# Design review: a minibinder against phosphohistidine phosphatase

The starting design is a helical minibinder of 65 residues that rests mainly its second and third helices against a phosphohistidine phosphatase from Rhodospirillales. All structures and binding changes described here are computed predictions, not experimental observations.

Target sequence: MKTLFLLRHAKSSWDDPSLADHDRPLNARGEKAATLVGAYLGRHHAHIDLVLCSTALRAVETRKRVMTAIGTPYPPVEHERGLYLCGARTLLGRLRDAPDSATGLMLVAHNPDLHELANALTGSGDQGLRHALADKFPTGACAVMVFETLHWAELELGAGRLADFVQPRNLS

Starting binder sequence: SDAEALRRAKAIAEEVKSRRRARKGGASKEEIAIDNFLFGQLRSLLKGARTEKLHREIVKVMDSL

Predicted complex (target, then binder):
Amino acid sequence: MKTLFLLRHAKSSWDDPSLADHDRPLNARGEKAATLVGAYLGRHHAHIDLVLCSTALRAVETRKRVMTAIGTPYPPVEHERGLYLCGARTLLGRLRDAPDSATGLMLVAHNPDLHELANALTGSGDQGLRHALADKFPTGACAVMVFETLHWAELELGAGRLADFVQPRNLS
Amino acid sequence: SDAEALRRAKAIAEEVKSRRRARKGGASKEEIAIDNFLFGQLRSLLKGARTEKLHREIVKVMDSL
Repeated sequence: MKTLFLLRHAKSSWDDPSLADHDRPLNARGEKAATLVGAYLGRHHAHIDLVLCSTALRAVETRKRVMTAIGTPYPPVEHERGLYLCGARTLLGRLRDAPDSATGLMLVAHNPDLHELANALTGSGDQGLRHALADKFPTGACAVMVFETLHWAELELGAGRLADFVQPRNLS
Repeated sequence: SDAEALRRAKAIAEEVKSRRRARKGGASKEEIAIDNFLFGQLRSLLKGARTEKLHREIVKVMDSL
């Protein structure tokens, strides 16, 4: 059994027009949202063995705050530029290359890539959660999916059970 | 042109938002497939952006989704 955590980076700042998109930080609301999501995950879903994270600053800052709020022990984190605005197909390929020793895998990335991927992977789960996910994947939200596979390489579209869909606006 | 690319990105994003409003909280497999096709078109526009300014503007449109 494999558990996948699809985390969209939290709300980012547009205040400095001189920054490249890759280098935009979180804004204050995004920082708070990331902490709230992390605290929720720590209480309800705290089995994360590996984190794959886009190199975009907003993703890195989201990952740091989420993992700090979950607490120790901290899993390995791989920051990969290949996850930056790369498309759902690239995200899926990277997930399929993940080590099978990681039974709880977090991916921190961007929309629409994550939303497309989450829609493609989901095949079952609570109707309310599935409707919410289909509607929108907000900044800072986390989709929690369970797969009955033993190997990440065997991830199949439509095989994911949506176990939770954590939205920051529901946590304040 | 950059202006045309941005206009197309905004139109695609508005189509996605309009489709979400119309379906009252749920989406069929067919509706999800259409949304994913529209997302692919946005990604193509982003990849085609030749300047950081246009790239940031398209990302801003995508972030609204």

On binder helix 2, F39 lies against target P112 and E116, R43 against target G87, and L46 against target L85. On helix 3, R56 reaches into the target loop running from W14 to R24, M62 meets target P112, and D63 forms a salt bridge with target R8. Helix 1 contributes R20, which hydrogen-bonds to target H115. Each mutant is made from the best design so far, called the incumbent, and compared with it.

## T51S

When you put T51S into the binder, predicted affinity for the target holds about level. Neither threonine nor serine keeps a contact with the target from this binder loop, so the missing methyl group probably matters little. Elsewhere, binder D63 trades its salt bridge with target R8 for packing against target W14. The starting design remains the incumbent.

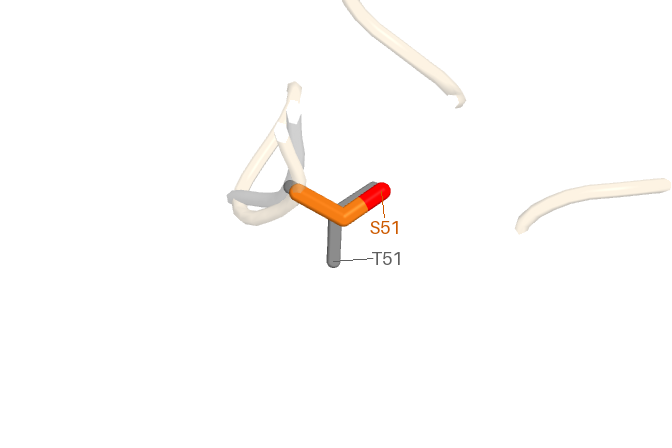
T51S has no target residue near enough to draw; close-ups show old side chains in gray, new ones in orange and target residues in blue. Each close-up shows one of several predicted models, with close polar atoms joined by dashes; the description keeps to bonds found in a majority of the models.

## R20L+K60R

With R20L+K60R on the binder, predicted affinity drops far below the incumbent's. Beforehand, binder R20 packs and hydrogen-bonds with target H115, while K60 on helix 3 lies against target W14. The mutant cannot be placed reliably. Leucine has no side-chain hydrogen-bond donor, whereas K60R preserves the charge, which makes R20L the likelier cause, though neither edit is tested alone.

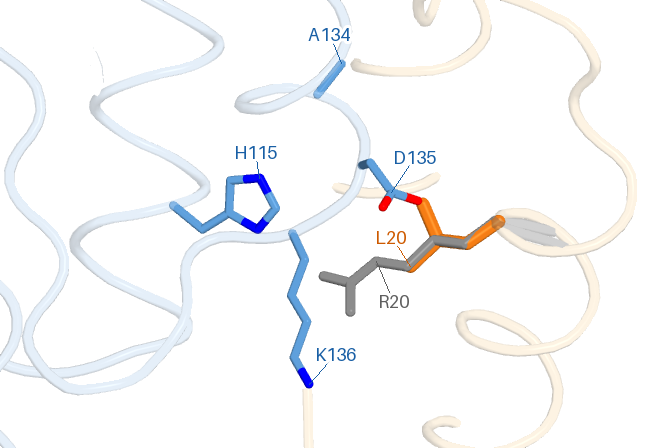
R20L, overlaid on the earlier pose, with target H115, A134, D135 and K136.

## F39L+R56Q

F39L+R56Q is predicted to make a much looser binder than the incumbent. On helix 2, leucine keeps the phenylalanine's contacts with target P112 and E116. On helix 3, glutamine still reaches target W14, D21 and the L19 backbone, but loses target P17, R24 and the hydrogen bond to the D16 backbone. Arginine's length and spread of donors may suit this loop better, although the lost ring at binder position 39 could also contribute.

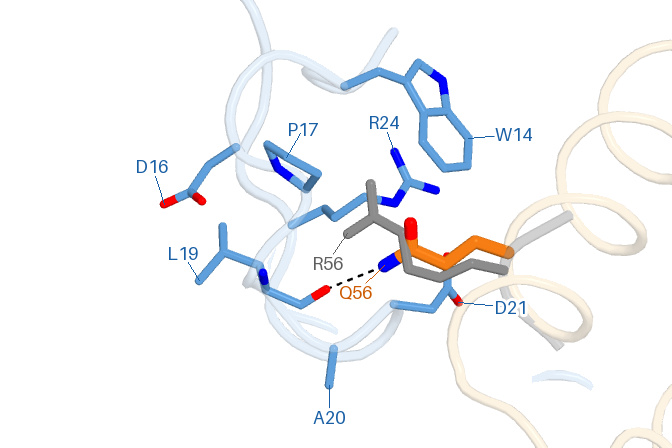
R56Q with target W14, D16, P17, L19, D21 and R24.

## M62L

Here is the call for M62L: predicted binding is up. Both side chains pack from helix 3 onto target P112. Leucine is branched and less flexible than methionine, and may settle against the proline ring at less cost. Elsewhere, binder R43 gains a hydrogen bond to the backbone of target L85, and binder R56 loses touch with target D21. M62L is carried forward.

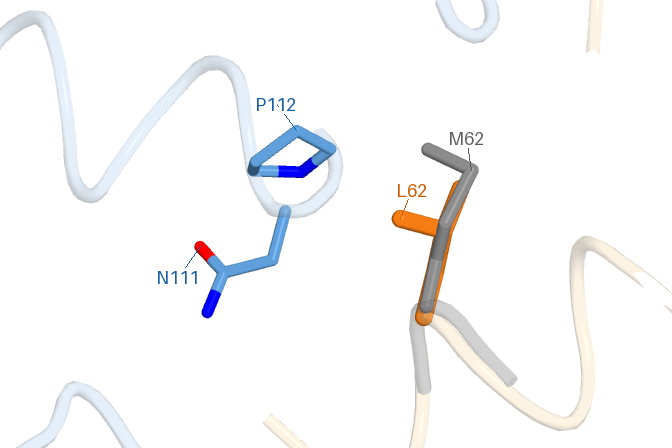
M62L with target N111 and P112.

## A27G+E52D+D63N+L65A

Computed against the incumbent, A27G+E52D+D63N+L65A is strongly negative for binding. Binder loop residues A27 and L65 only graze the target to begin with. On helix 3, E52 touches target A20 and hydrogen-bonds to the target D21 backbone, while D63 now forms salt bridges with target R8 and R24. Neutralizing D63 or shortening E52 could weaken that side of the interface, but the mutant has no dependable pose and the cause stays open.

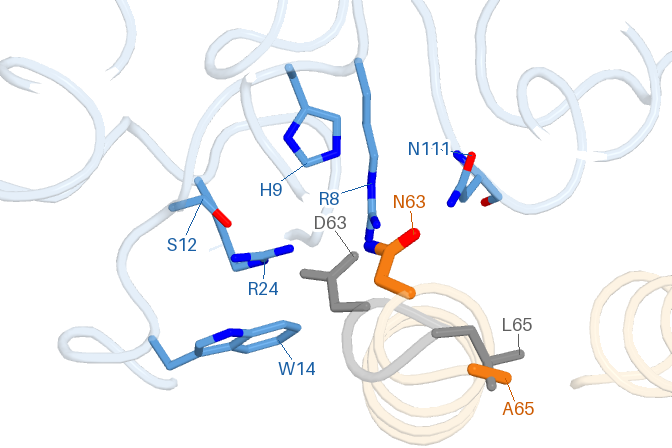
D63N and L65A, overlaid on the earlier pose, with target R8, H9, W14, R24 and N111.

## K24Q+A27F

For K24Q+A27F, the model expects binding to rise. Both edits sit in the loop after binder helix 1, where position 24 makes no lasting target contact before or after. Binder A27 only brushes target A134, but F27 packs against target R130, H131 and A134, and binder R23 gains a hydrogen bond to the A134 backbone. A ring covering this helical surface is a plausible explanation, though its effect is not separated from that of K24Q. Both edits join the incumbent.

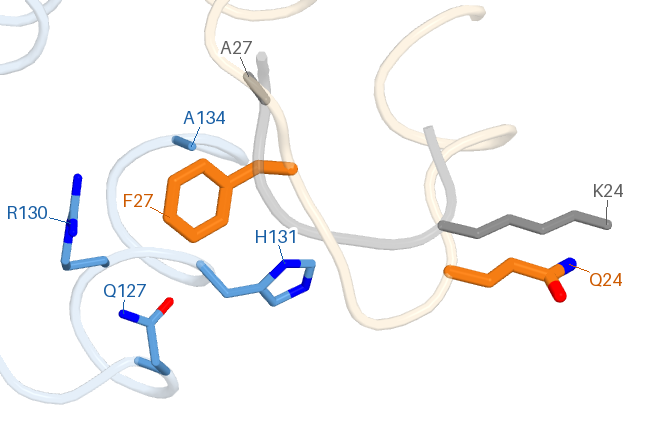
A27F and K24Q with target Q127, R130, H131 and A134.

## F39I

When you put F39I into the binder, predicted affinity falls steeply. Phenylalanine on helix 2 spans target P112, H115 and E116, whereas isoleucine reaches only P112. Binder I32 also loses target N119. With the surrounding residues as they stand, the shorter, branched side chain seems to leave too much of this patch uncovered.

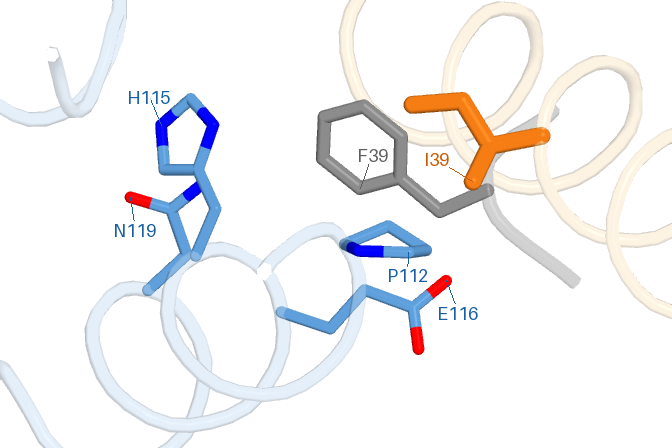
F39I with target P112, H115, E116 and N119.

## F39I+V59L

With F39I+V59L on the binder, modelled affinity is greatly decreased relative to the incumbent. Binder I39 touches target P112 and E116 but misses H115. On helix 3, V59 touches target W14 and D21, while leucine keeps only D21. Packing appears to thin on both helices, and enlarging position 59 does not by itself make up for shrinking position 39.

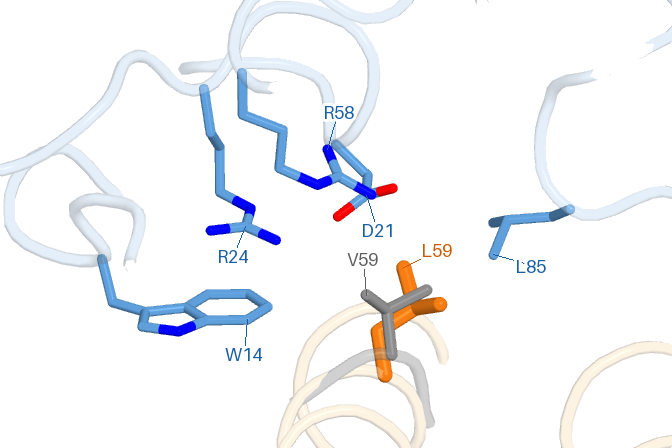
V59L with target W14, D21, R24, R58 and L85.

## L62E

L62E is expected to leave the binder far looser than the incumbent. The leucine's packing on target P112 disappears, and the binder adopts a different pose in which the E62 backbone hydrogen-bonds to target R8. A carboxylate is probably a poor partner for the nonpolar proline ring, which accommodates both methionine and leucine.

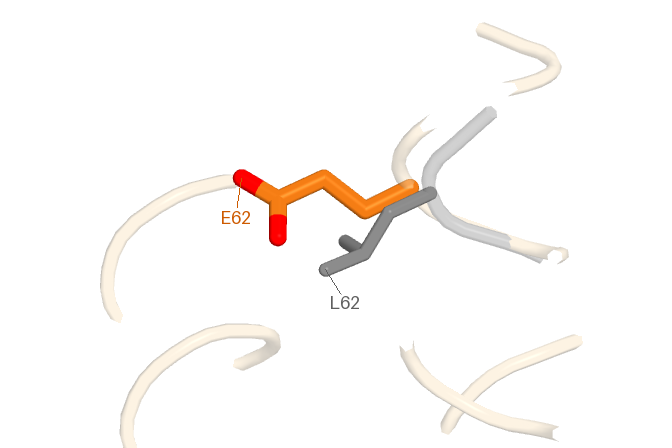
L62E, with the old binder overlaid on the new pose and no target residue near enough to draw.

## R20Y+D35W+R43K+L62E

The call for R20Y+D35W+R43K+L62E is that predicted binding is sharply down. In the incumbent, binder R20 now lies along target D135 and K136, D35 skims target A134, R43 forms a salt bridge with target D113, and L62 covers target P112. No trustworthy pose emerges for the mutant. L62E is damaging alone and may be enough to explain the loss, so little can be concluded about the other edits.

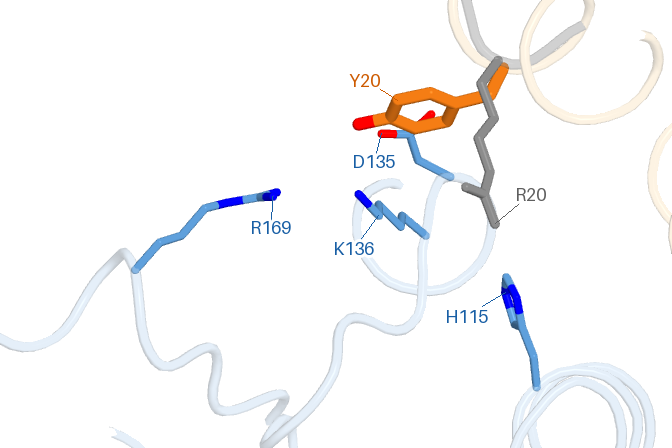
R20Y, overlaid on the earlier pose, with target H115, D135, K136 and R169.

## I32Y+E52G

Set against the incumbent, I32Y+E52G computes as heavily negative for binding. On binder helix 2, I32 packs against target N119 and A134, while the bulkier tyrosine meets target E116 instead. On helix 3, glycine gives up the glutamate's contacts with target A20 and D21, and may also destabilize the helix. Either edit could account for the loss.

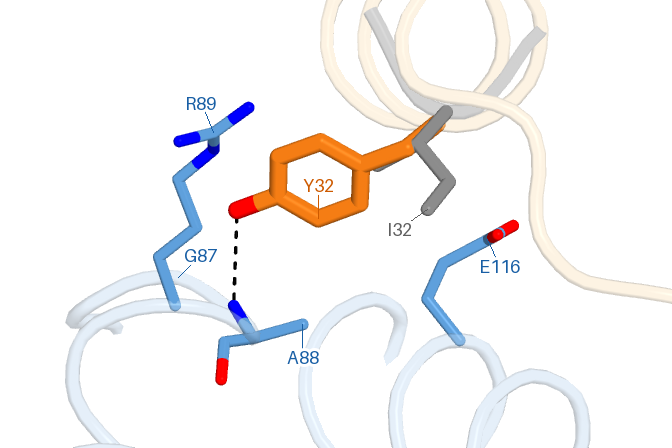
I32Y, with the old binder overlaid on the new pose, beside target G87, A88, R89 and E116.

## N36S

For N36S, the model expects binding to hold roughly steady. Asparagine on binder helix 2 packs against target E116 and hydrogen-bonds to target N119, whereas serine hydrogen-bonds to E116. One polar contact seems to substitute for another, and the incumbent stays as it is.

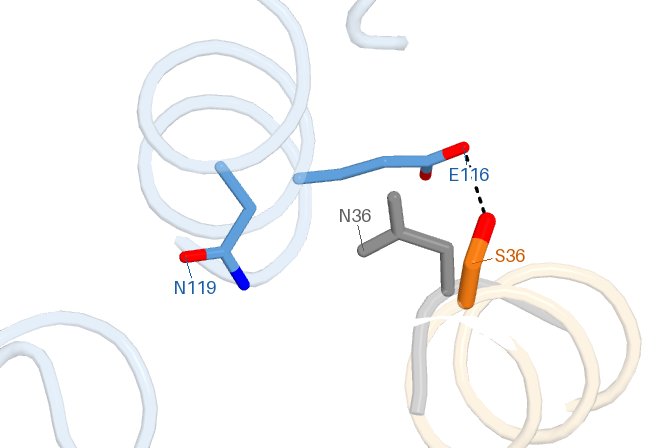
N36S with target E116 and N119.

## V59L

When you put V59L alone into the binder, predicted affinity falls a long way. Leucine keeps target D21 but loses target W14, and the pose shifts. Distant contacts go too, including binder F27 with target R130 and binder R23 with the target A134 backbone. In this background, extra bulk on helix 3 may nudge the whole binder away from its fit.

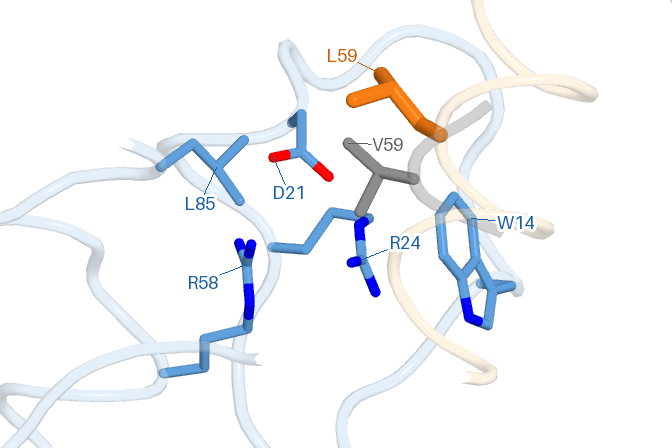
V59L with target W14, D21, R24, R58 and L85.

## R20D+G26S+R43N+E52V

With R20D+G26S+R43N+E52V on the binder, computed affinity ends up far below the incumbent's. The mutant's placement is uncertain, so only the old contacts offer clues. R20D puts an acid where arginine hydrogen-bonds to the backbone of target D135, and R43N removes the charge paired with target D113. Valine cannot reproduce E52's hydrogen bond to the target D21 backbone, while binder loop residue G26 has only a glancing contact with target H131. No single edit can be blamed.

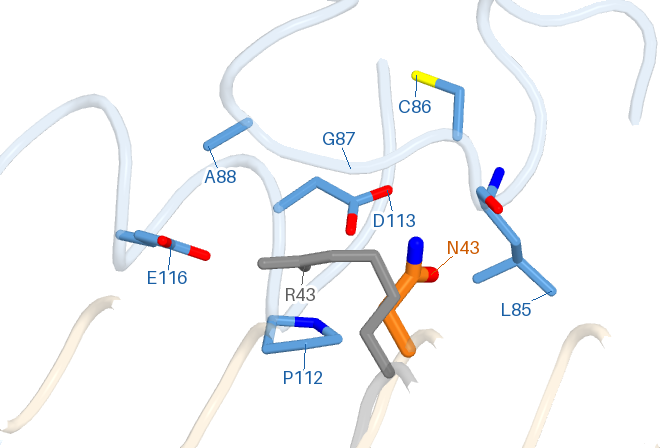
R43N with target L85, G87, P112, D113 and E116.

## R20Y+D35Y+L46M+R56Y

R20Y+D35Y+L46M+R56Y is predicted to give a much looser binder than the incumbent. The edits touch every binder helix, replacing R20 at target D135 and K136, D35 near target A134, L46 at target L85, and R56 at the target D16 and L19 backbones. Rigid tyrosine rings may be unable to mimic the arginines' flexible hydrogen bonding, but without a reliable pose this remains a guess.

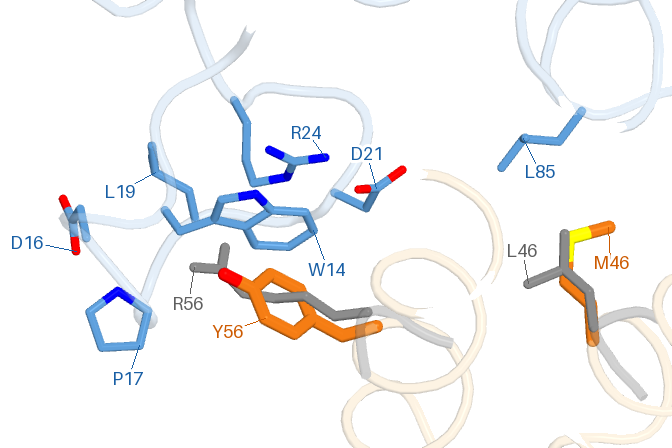
R56Y and L46M with target W14, D16, P17, L19, R24 and L85.

## N36S+F39I+R43Y+V59L

Here is the call for N36S+F39I+R43Y+V59L: predicted binding is up. On helix 2, R43's packing on target G87 and salt bridge with target D113 give way to a tyrosine that lies against target L85 and P112 and hydrogen-bonds to D113. Binder I39 touches target P112 and E116, S36 hydrogen-bonds to target E116, and L59 keeps target D21. The pose shifts, moving binder R20 from target D135 back to H115 and letting the binder G25 backbone hydrogen-bond to target R130.

F39I and V59L are strongly unfavorable alone and as a pair, and N36S alone is neutral, so the gain depends on context. Binder Y43 and R20 may cover surface that the smaller I39 leaves open, but R43Y is never tested alone and the credit belongs to the combination. All four edits are kept.

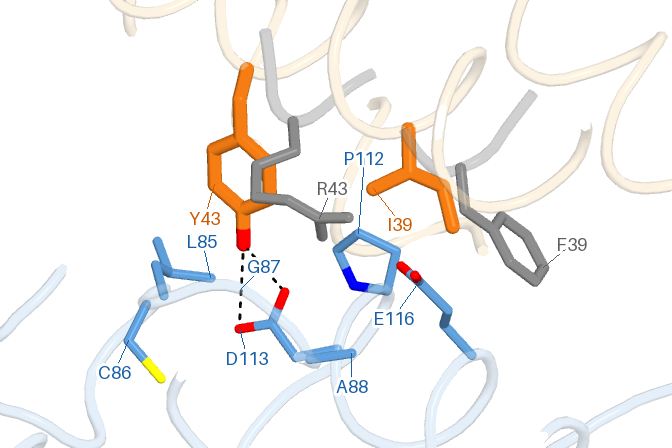
R43Y and F39I with target L85, G87, P112, D113 and E116.

## K24Q+A27F+N36S+F39I+R43Y+V59L+M62L

The best design overall carries these seven edits. It is predicted to bind far better than the start, and its interface is modelled with confidence.

Final binder sequence: SDAEALRRAKAIAEEVKSRRRARQGGFSKEEIAIDSFLIGQLYSLLKGARTEKLHREILKVLDSL

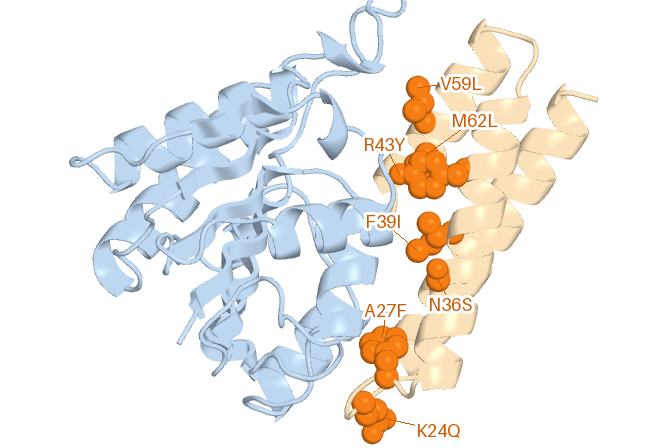
The final complex, with the target in pale blue, the binder in pale orange and side chains that differ from the start as orange spheres.

## What this target wants from a binder

The predictions favor nonpolar packing around target P112, supplied by binder positions 39 and 62 and, in the final design, the ring of Y43. Leucine is the best residue tried at 62. Position 43 also engages target D113, through either an arginine's charge or a tyrosine's hydrogen bond, and position 36 accepts asparagine or serine beside target E116.

Around that center, the favored designs have an aromatic residue at binder position 27 against target A134, isoleucine at 32, and arginine at 20 near target H115. On helix 3 they keep R56 for the target loop around W14 and the acidic D63 for target R8. These preferences are less certain because they come from combined edits.

The predictions argue against glutamate at binder position 62, and every mutant that replaces binder R20, E52, R56 or D63 fares much worse, though always alongside other edits. Binder positions 36, 39, 43 and 59 are best treated as a set: keep F39 and V59 with R43, and use I39 and L59 only together with S36 and Y43.